The target is a nucleotidyltransferase family protein from the Patescibacteria group.

Target sequence: MSKEKLKKSIRQAIEQDPHKQDILKVSLFGSYAYGQPKPDSDVDILIEFDPKSVVGFFKLFDIKDNFEKHLEKKVDLVTPEQLSQYFRDKVLQKAEKIYERR

Starting minibinder sequence: GLLDEVIAILASGLSDEEKRRRLERLARDLDERYGPRGLSAFDSDPRFIDVLHEAAGVPPSDTSDAARKRYRAAFQVLEDAVRRAYDKRKAQ

The two are predicted to dock like this:
Amino acid sequence: MSKEKLKKSIRQAIEQDPHKQDILKVSLFGSYAYGQPKPDSDVDILIEFDPKSVVGFFKLFDIKDNFEKHLEKKVDLVTPEQLSQYFRDKVLQKAEKIYERR
Amino acid sequence: GLLDEVIAILASGLSDEEKRRRLERLARDLDERYGPRGLSAFDSDPRFIDVLHEAAGVPPSDTSDAARKRYRAAFQVLEDAVRRAYDKRKAQ
Repeated sequence: MSKEKLKKSIRQAIEQDPHKQDILKVSLFGSYAYGQPKPDSDVDILIEFDPKSVVGFFKLFDIKDNFEKHLEKKVDLVTPEQLSQYFRDKVLQKAEKIYERR
Repeated sequence: GLLDEVIAILASGLSDEEKRRRLERLARDLDERYGPRGLSAFDSDPRFIDVLHEAAGVPPSDTSDAARKRYRAAFQVLEDAVRRAYDKRKAQ
């Protein structure tokens, strides 16, 4: 799977997600963005939500499942807060943006 | 409160499976109280971060990708517990 095909599938998943209005920005990080992914590597996706949106664990799982359906790969869907303060800046600096709401 | 309960479970000597079972019972409260603000406030709390670093065996000074993955795996004990409640609700 090429990185360009992966990015297109992520954009398609977002376009078809019932929660699209909550999603501010989606980026790829980890092995698929700047490492050496193995065939069984999870796709690491960083997601940033509109600060006005209400997003708990259950909505996050809805979005994760939709990504996995479209990508046909396991996804690790992570918010900047879930990275903790010690890893956040480094990941944000290296992450590859895929989608940003106008 | 709820944060104290989560920290106590994660810091305990219980197996990951027993931690998941106990955390699963809190899942509705975690989803309802820790929505957009709760997730960020919870995930950013120094006590929660400290417990996860201890559980992962990762000092805060180690910011390598390998350390990040271990920290993420420790967080996933909580996430998996909440996922079980989500899956049960979805099946009804």

All structures and binding outcomes here are computed predictions, untested by experiment.

## Round 1

With D31E/P60K/D65E/R83K, predicted binding improves, and this design becomes the reference. In binder helix 2, E31 keeps aspartate's hydrogen bonds to the backbone of target F57 and F58. In helix 5, K83 retains the salt bridge to target D65 and adds packing on target K64, while E65 grazes target G30. Loop residue 60 still rests on target Y86. No single mutation can be credited.

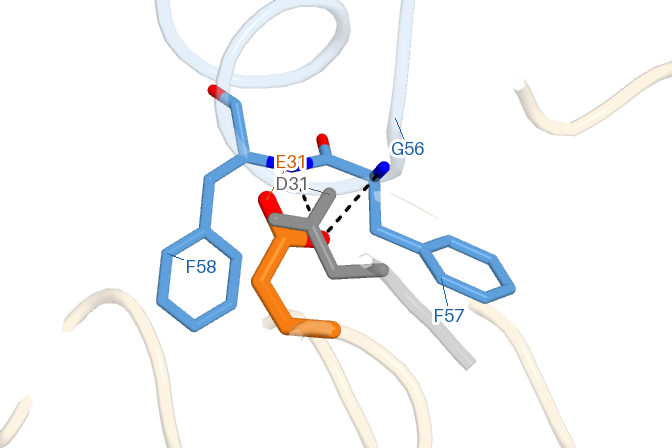
D31E beside target G56, F57 and F58, with the old side chain gray, the new one orange and target residues blue. Each close-up shows one of several predicted models, with close polar atoms joined by dashes; only those that persist from model to model count as bonds in the text.

## Round 2

E31Y/S40I/Y86L on the binder sends predicted binding far below the reference. Binder Y31 loses the hydrogen bonds to the target backbone, and I40 only brushes the target's V54–G56 loop. Binder L86 still packs on target F58 and F61 but has no hydroxyl to bond with target D62. The lost polar contacts plausibly matter.

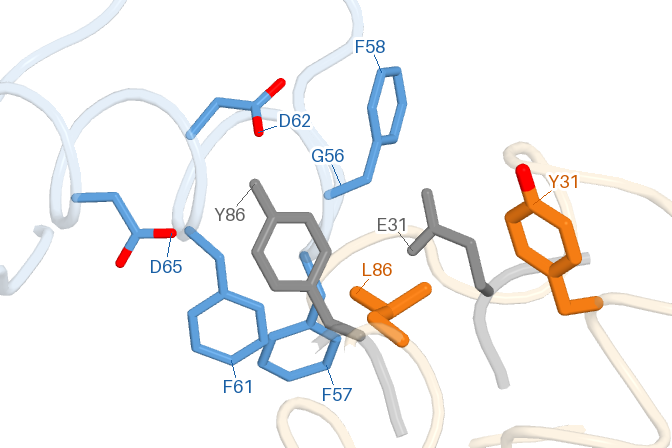
Y86L and E31Y with target F57, F58, F61 and D62.

## Round 3

The S64F/A67R/E79N form is predicted to grip the target far less tightly. In the reference, binder A67 packs against target F87, which binder S64 grazes, and binder E79 lies on target F61. Larger side chains may crowd F87, but the variant cannot be placed reliably, so this is conjecture.

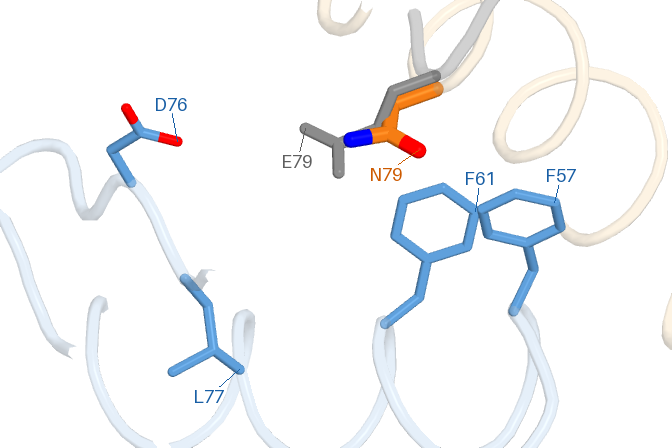
E79N with target F57, F61 and D76.

## Round 4

G35A/F75K/E79K pushes predicted binding sharply downward. Binder K79 turns a like-charge approach to target D76 into a salt bridge but leaves target F61. Binder K75 trades packing on target Q82 for a hydrogen bond to its backbone, while binder A35 remains marginal. The new polar contacts apparently cannot repay the lost packing.

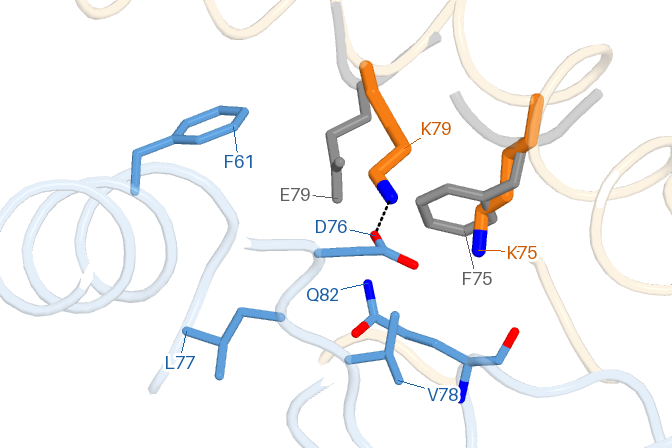
E79K and F75K with target F61, D76 and Q82.

## Round 5

With E31D/D43F/Y86R, predicted binding weakens. Binder D31 keeps its hydrogen bonds, F43 adds packing on target F57, and binder R86 forms salt bridges with target D62 and D65. These contacts do not explain the decline, although binder K90 loses its own bridge to target D65.

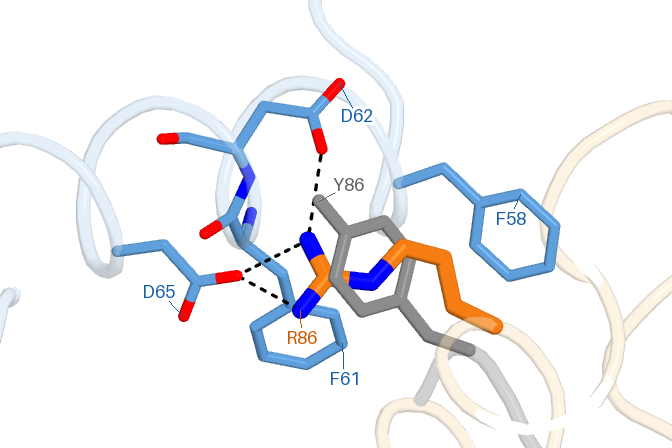
Y86R with target F58, F61, D62 and D65.

## Round 6

E31R/L39Y/R68L/R72L takes modelled binding far below the reference. Binder R31 loses the hydrogen bonds to target F57 and F58. In helix 3, Y39 bonds to target Q82 but gives up the backbone pairing with target V55. Binder L68 leaves target F29, and binder L72 cannot keep the salt bridge to target D76. Any of these losses could contribute.

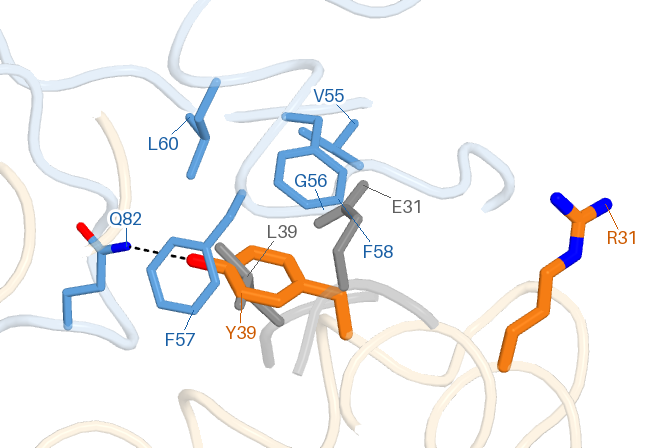
L39Y and E31R with target V55, F57, F58 and Q82.

## Round 7

The G35E/P36N/V58T form is predicted to grip about as tightly as the reference, which stays. Binder E35 hydrogen-bonds to the backbone of target F57, F58 and K59, while binder E31 lets go. Binder positions 36 and 58 make little contact either way. Backbone NH groups at the start of a helix welcome a carboxylate, and here one glutamate seems simply to replace another.

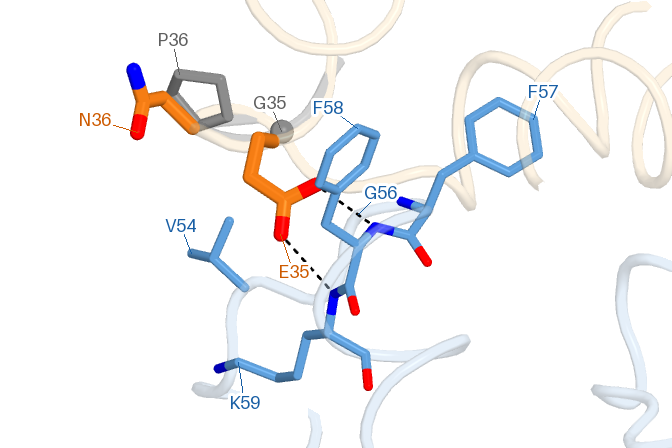
G35E and P36N with target V54, F57, F58 and K59.

## Round 8

G38K/K60Y/R68Y pushes computed binding downward. Each new side chain gains something: K38 bonds to the backbone of target P51, Y60 reaches target S84, and Y68 reaches target L83. However, binder E31 loses its hydrogen bonds to the target backbone, this time without a substitute, which may outweigh the gains.

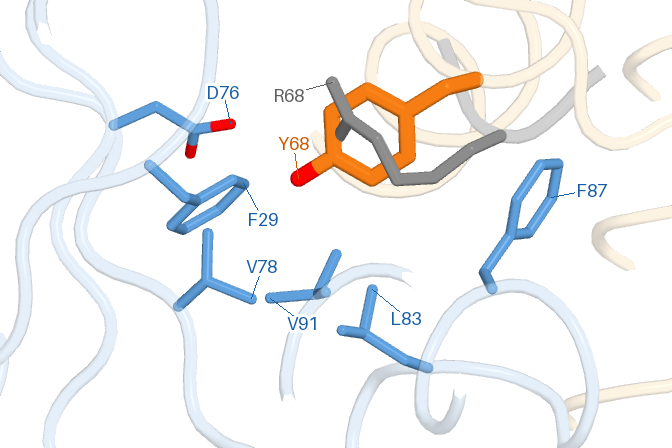
R68Y with target F29, L83 and F87.

## Round 9

With K60R/E79L/K90P, predicted binding weakens greatly. Binder R60 adds a hydrogen bond to target Y86, but binder L79 shifts from target F61 to F57, and binder P90 forfeits the salt bridge to target D65. Again, removing the acid near target D76 fails to rescue a design.

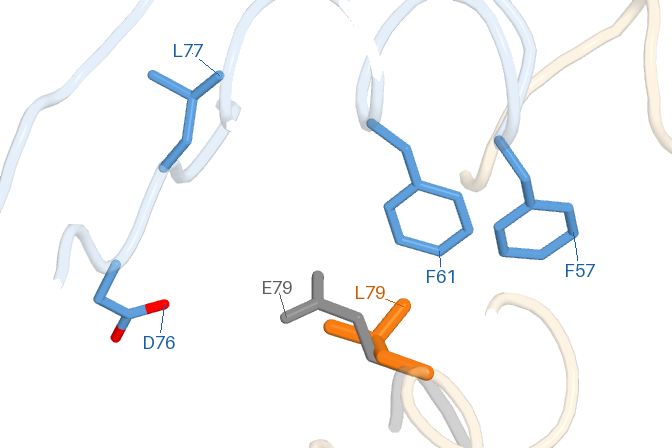
E79L with target F57, F61 and D76.

## Round 10

K60M/T63P/E65D/Y86H leaves predicted binding far below the reference. Binder H86 and M60 keep their predecessors' partners, and binder D65 gains a salt bridge to target K94. Binder P63, lacking both a hydroxyl and a backbone NH, loses the hydrogen bonds to target K90. This loop proline is a reasonable suspect, though it is not tested alone.

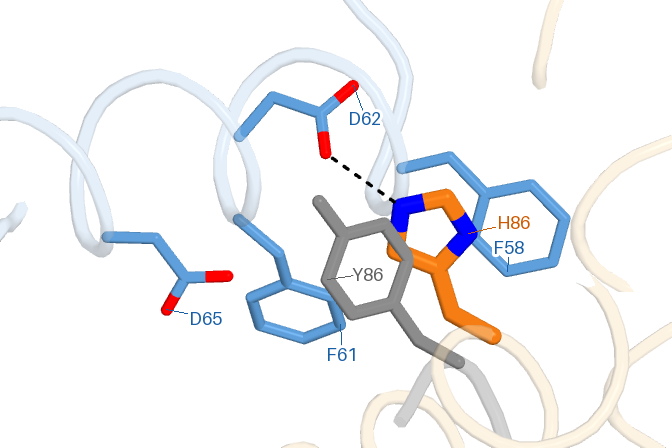
Y86H with target F58, F61 and D62.

## Round 11

The L39F/T63W/E79K/D87N form is expected to grip far less tightly. Binder F39 loses the backbone pairing with target V55, and binder E31 loses its hydrogen bonds too. Binder W63 bonds to the backbone of target Y86 instead of target K90. Binder K79 again exchanges target F61 for D76, and binder N87 makes no lasting contact. Relieving charge repulsion seems insufficient to offset these losses.

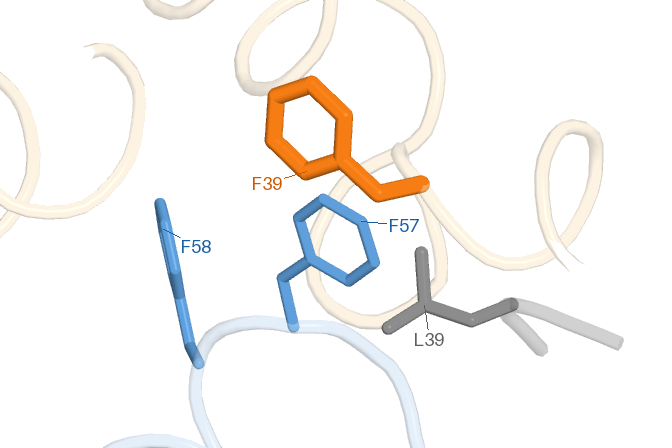
L39F with target F57 and F58, the old binder laid onto the new pose.

## Round 12

D62H/R72E/L78D/K83E pushes predicted binding steeply downward. No dependable binding arrangement emerges, so only the old contacts offer clues. Binder R72 and K83 pair with target D76 and D65, and binder L78 covers target F57. Acids at these positions would probably repel the aspartates and suit the aromatic ring poorly.

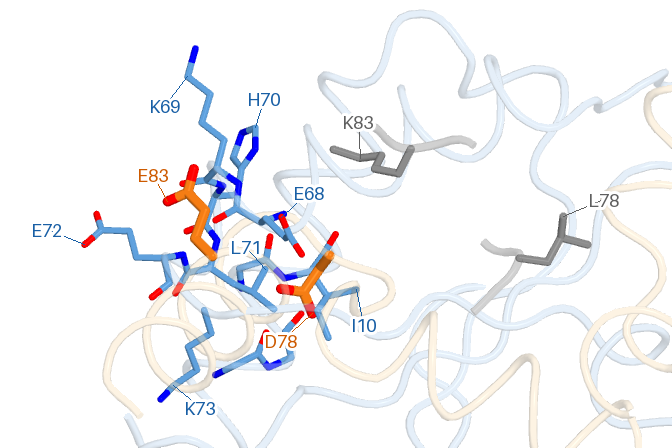
K83E and L78D, the variant laid onto the earlier design's pose, with target residues including L6, K7, K69 and H70.

## Round 13

With P36K/D43V/I49V, predicted binding improves, and this design becomes the new reference. Binder V43 keeps the packing on target E81 and Q82, giving up a hydrogen bond but removing a negative charge beside E81, which may help. In helix 4, V49 packs on target S84 and Y86 as isoleucine does, and binder position 36 still only grazes target V54. The contacts do not establish which mutation is responsible.

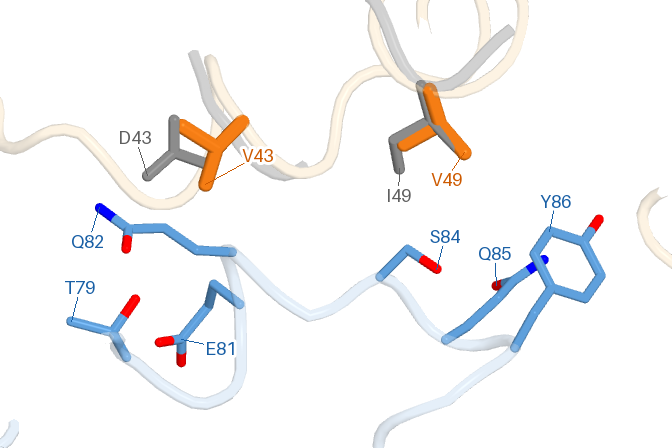
D43V and I49V with target E81, Q82, S84 and Y86.

## Round 14

L39I/S40G/K60F/E65R leaves predicted binding about level with the reference, which is retained. Binder I39 preserves the backbone pairing with target V55 and adds target L60, while binder G40 remains peripheral. Binder F60 stays on target Y86, and binder R65 settles against target Y34. Lost packing elsewhere, on target F29 and F87, may cancel the gains.

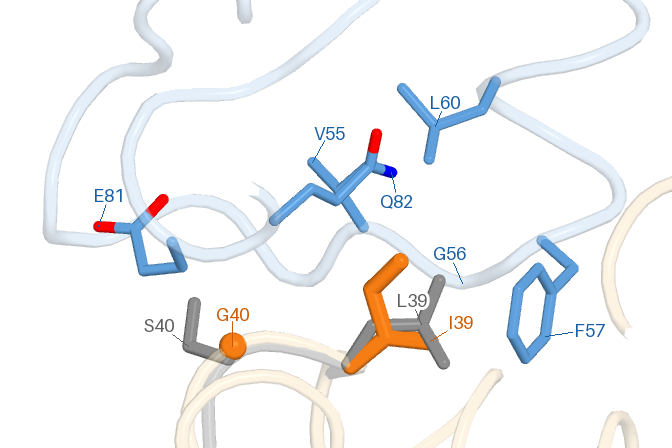
L39I and S40G with target V55, F57, L60 and E81.

## Round 15

The L39A/V49N/A67P/R68I form is predicted to grip less tightly. The small binder A39 loses hold of target V55, G56 and F57. Binder N49 swaps packing for a hydrogen bond to the backbone of target Q85. Binder P67 leaves target F87, and binder I68 leaves target F29. Thinner hydrophobic packing is a likely cause.

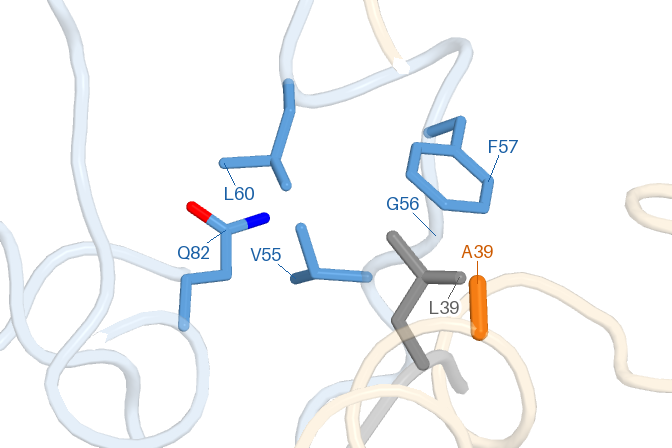
L39A with target V55, G56 and F57.

## Round 16

S40N/L78N/K83V/Y86F pushes predicted binding far downward. The complex cannot be modelled with confidence, so any explanation is tentative. Binder N78 would put a polar group against target F57, while binder V83 and F86 lack the groups that bond to target D65 and D62, respectively.

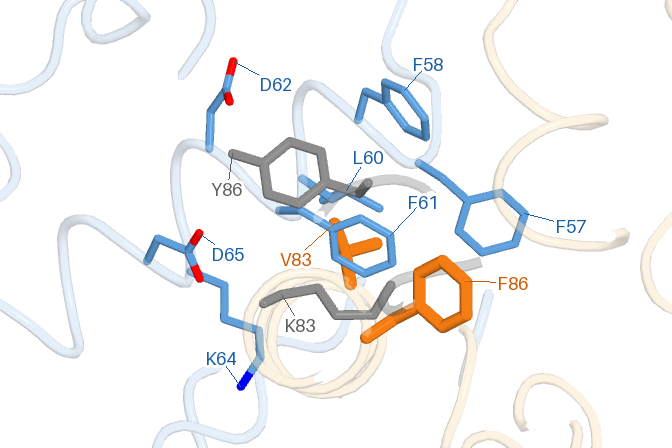
Y86F and K83V, the variant laid onto the earlier design's pose, with target F58, F61, D62 and D65.

## What this target wants

The best design overall comes from round 13 and carries D31E/P36K/D43V/I49V/P60K/D65E/R83K relative to the start.

Final sequence: GLLDEVIAILASGLSDEEKRRRLERLARDLEERYGKRGLSAFVSDPRFVDVLHEAAGVPKSDTSEAARKRYRAAFQVLEDAVKRAYDKRKAQ

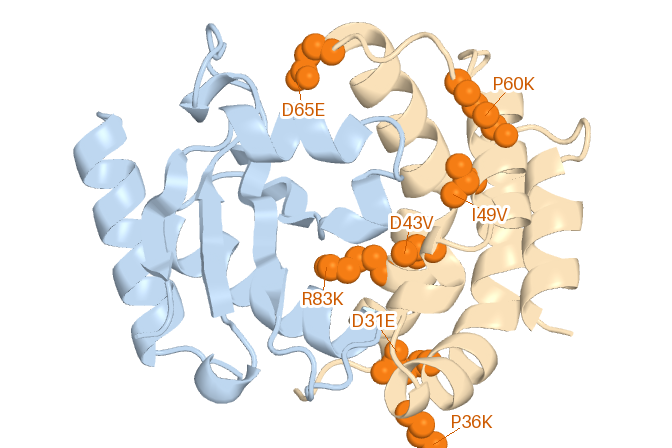
The final complex, with the target pale blue, the binder pale orange and side chains that differ from the start as orange spheres.

Because mutations always arrive in groups, preferences at single positions are inferences. Around target F57, F58 and F61, the predictions favor hydrophobic cover from binder L78, V82 and Y86, with leucine or isoleucine at position 39. They also favor a binder carboxylate, at position 31 or 35, against the backbone of target F57 and F58.

Near the target's acidic residues, the predictions favor binder R72 facing D76, binder K83 and K90 facing D65, and binder Y86 hydrogen-bonding to D62. A neutral binder V43 fits beside target E81. Around target Y86 and F87, binder V49, H53, A67, R68 and Y71 supply packing, and binder T63 bonds to target K90.

The predictions disfavor acids at binder positions 72, 78 and 83, prolines at 63, 67 and 90, and alanine or aromatic residues at 39. Every design that replaces binder E79 also fares much worse, despite that residue's closeness to target D76. Overall, they favor preserving packing and backbone hydrogen bonds over trading them for new salt bridges.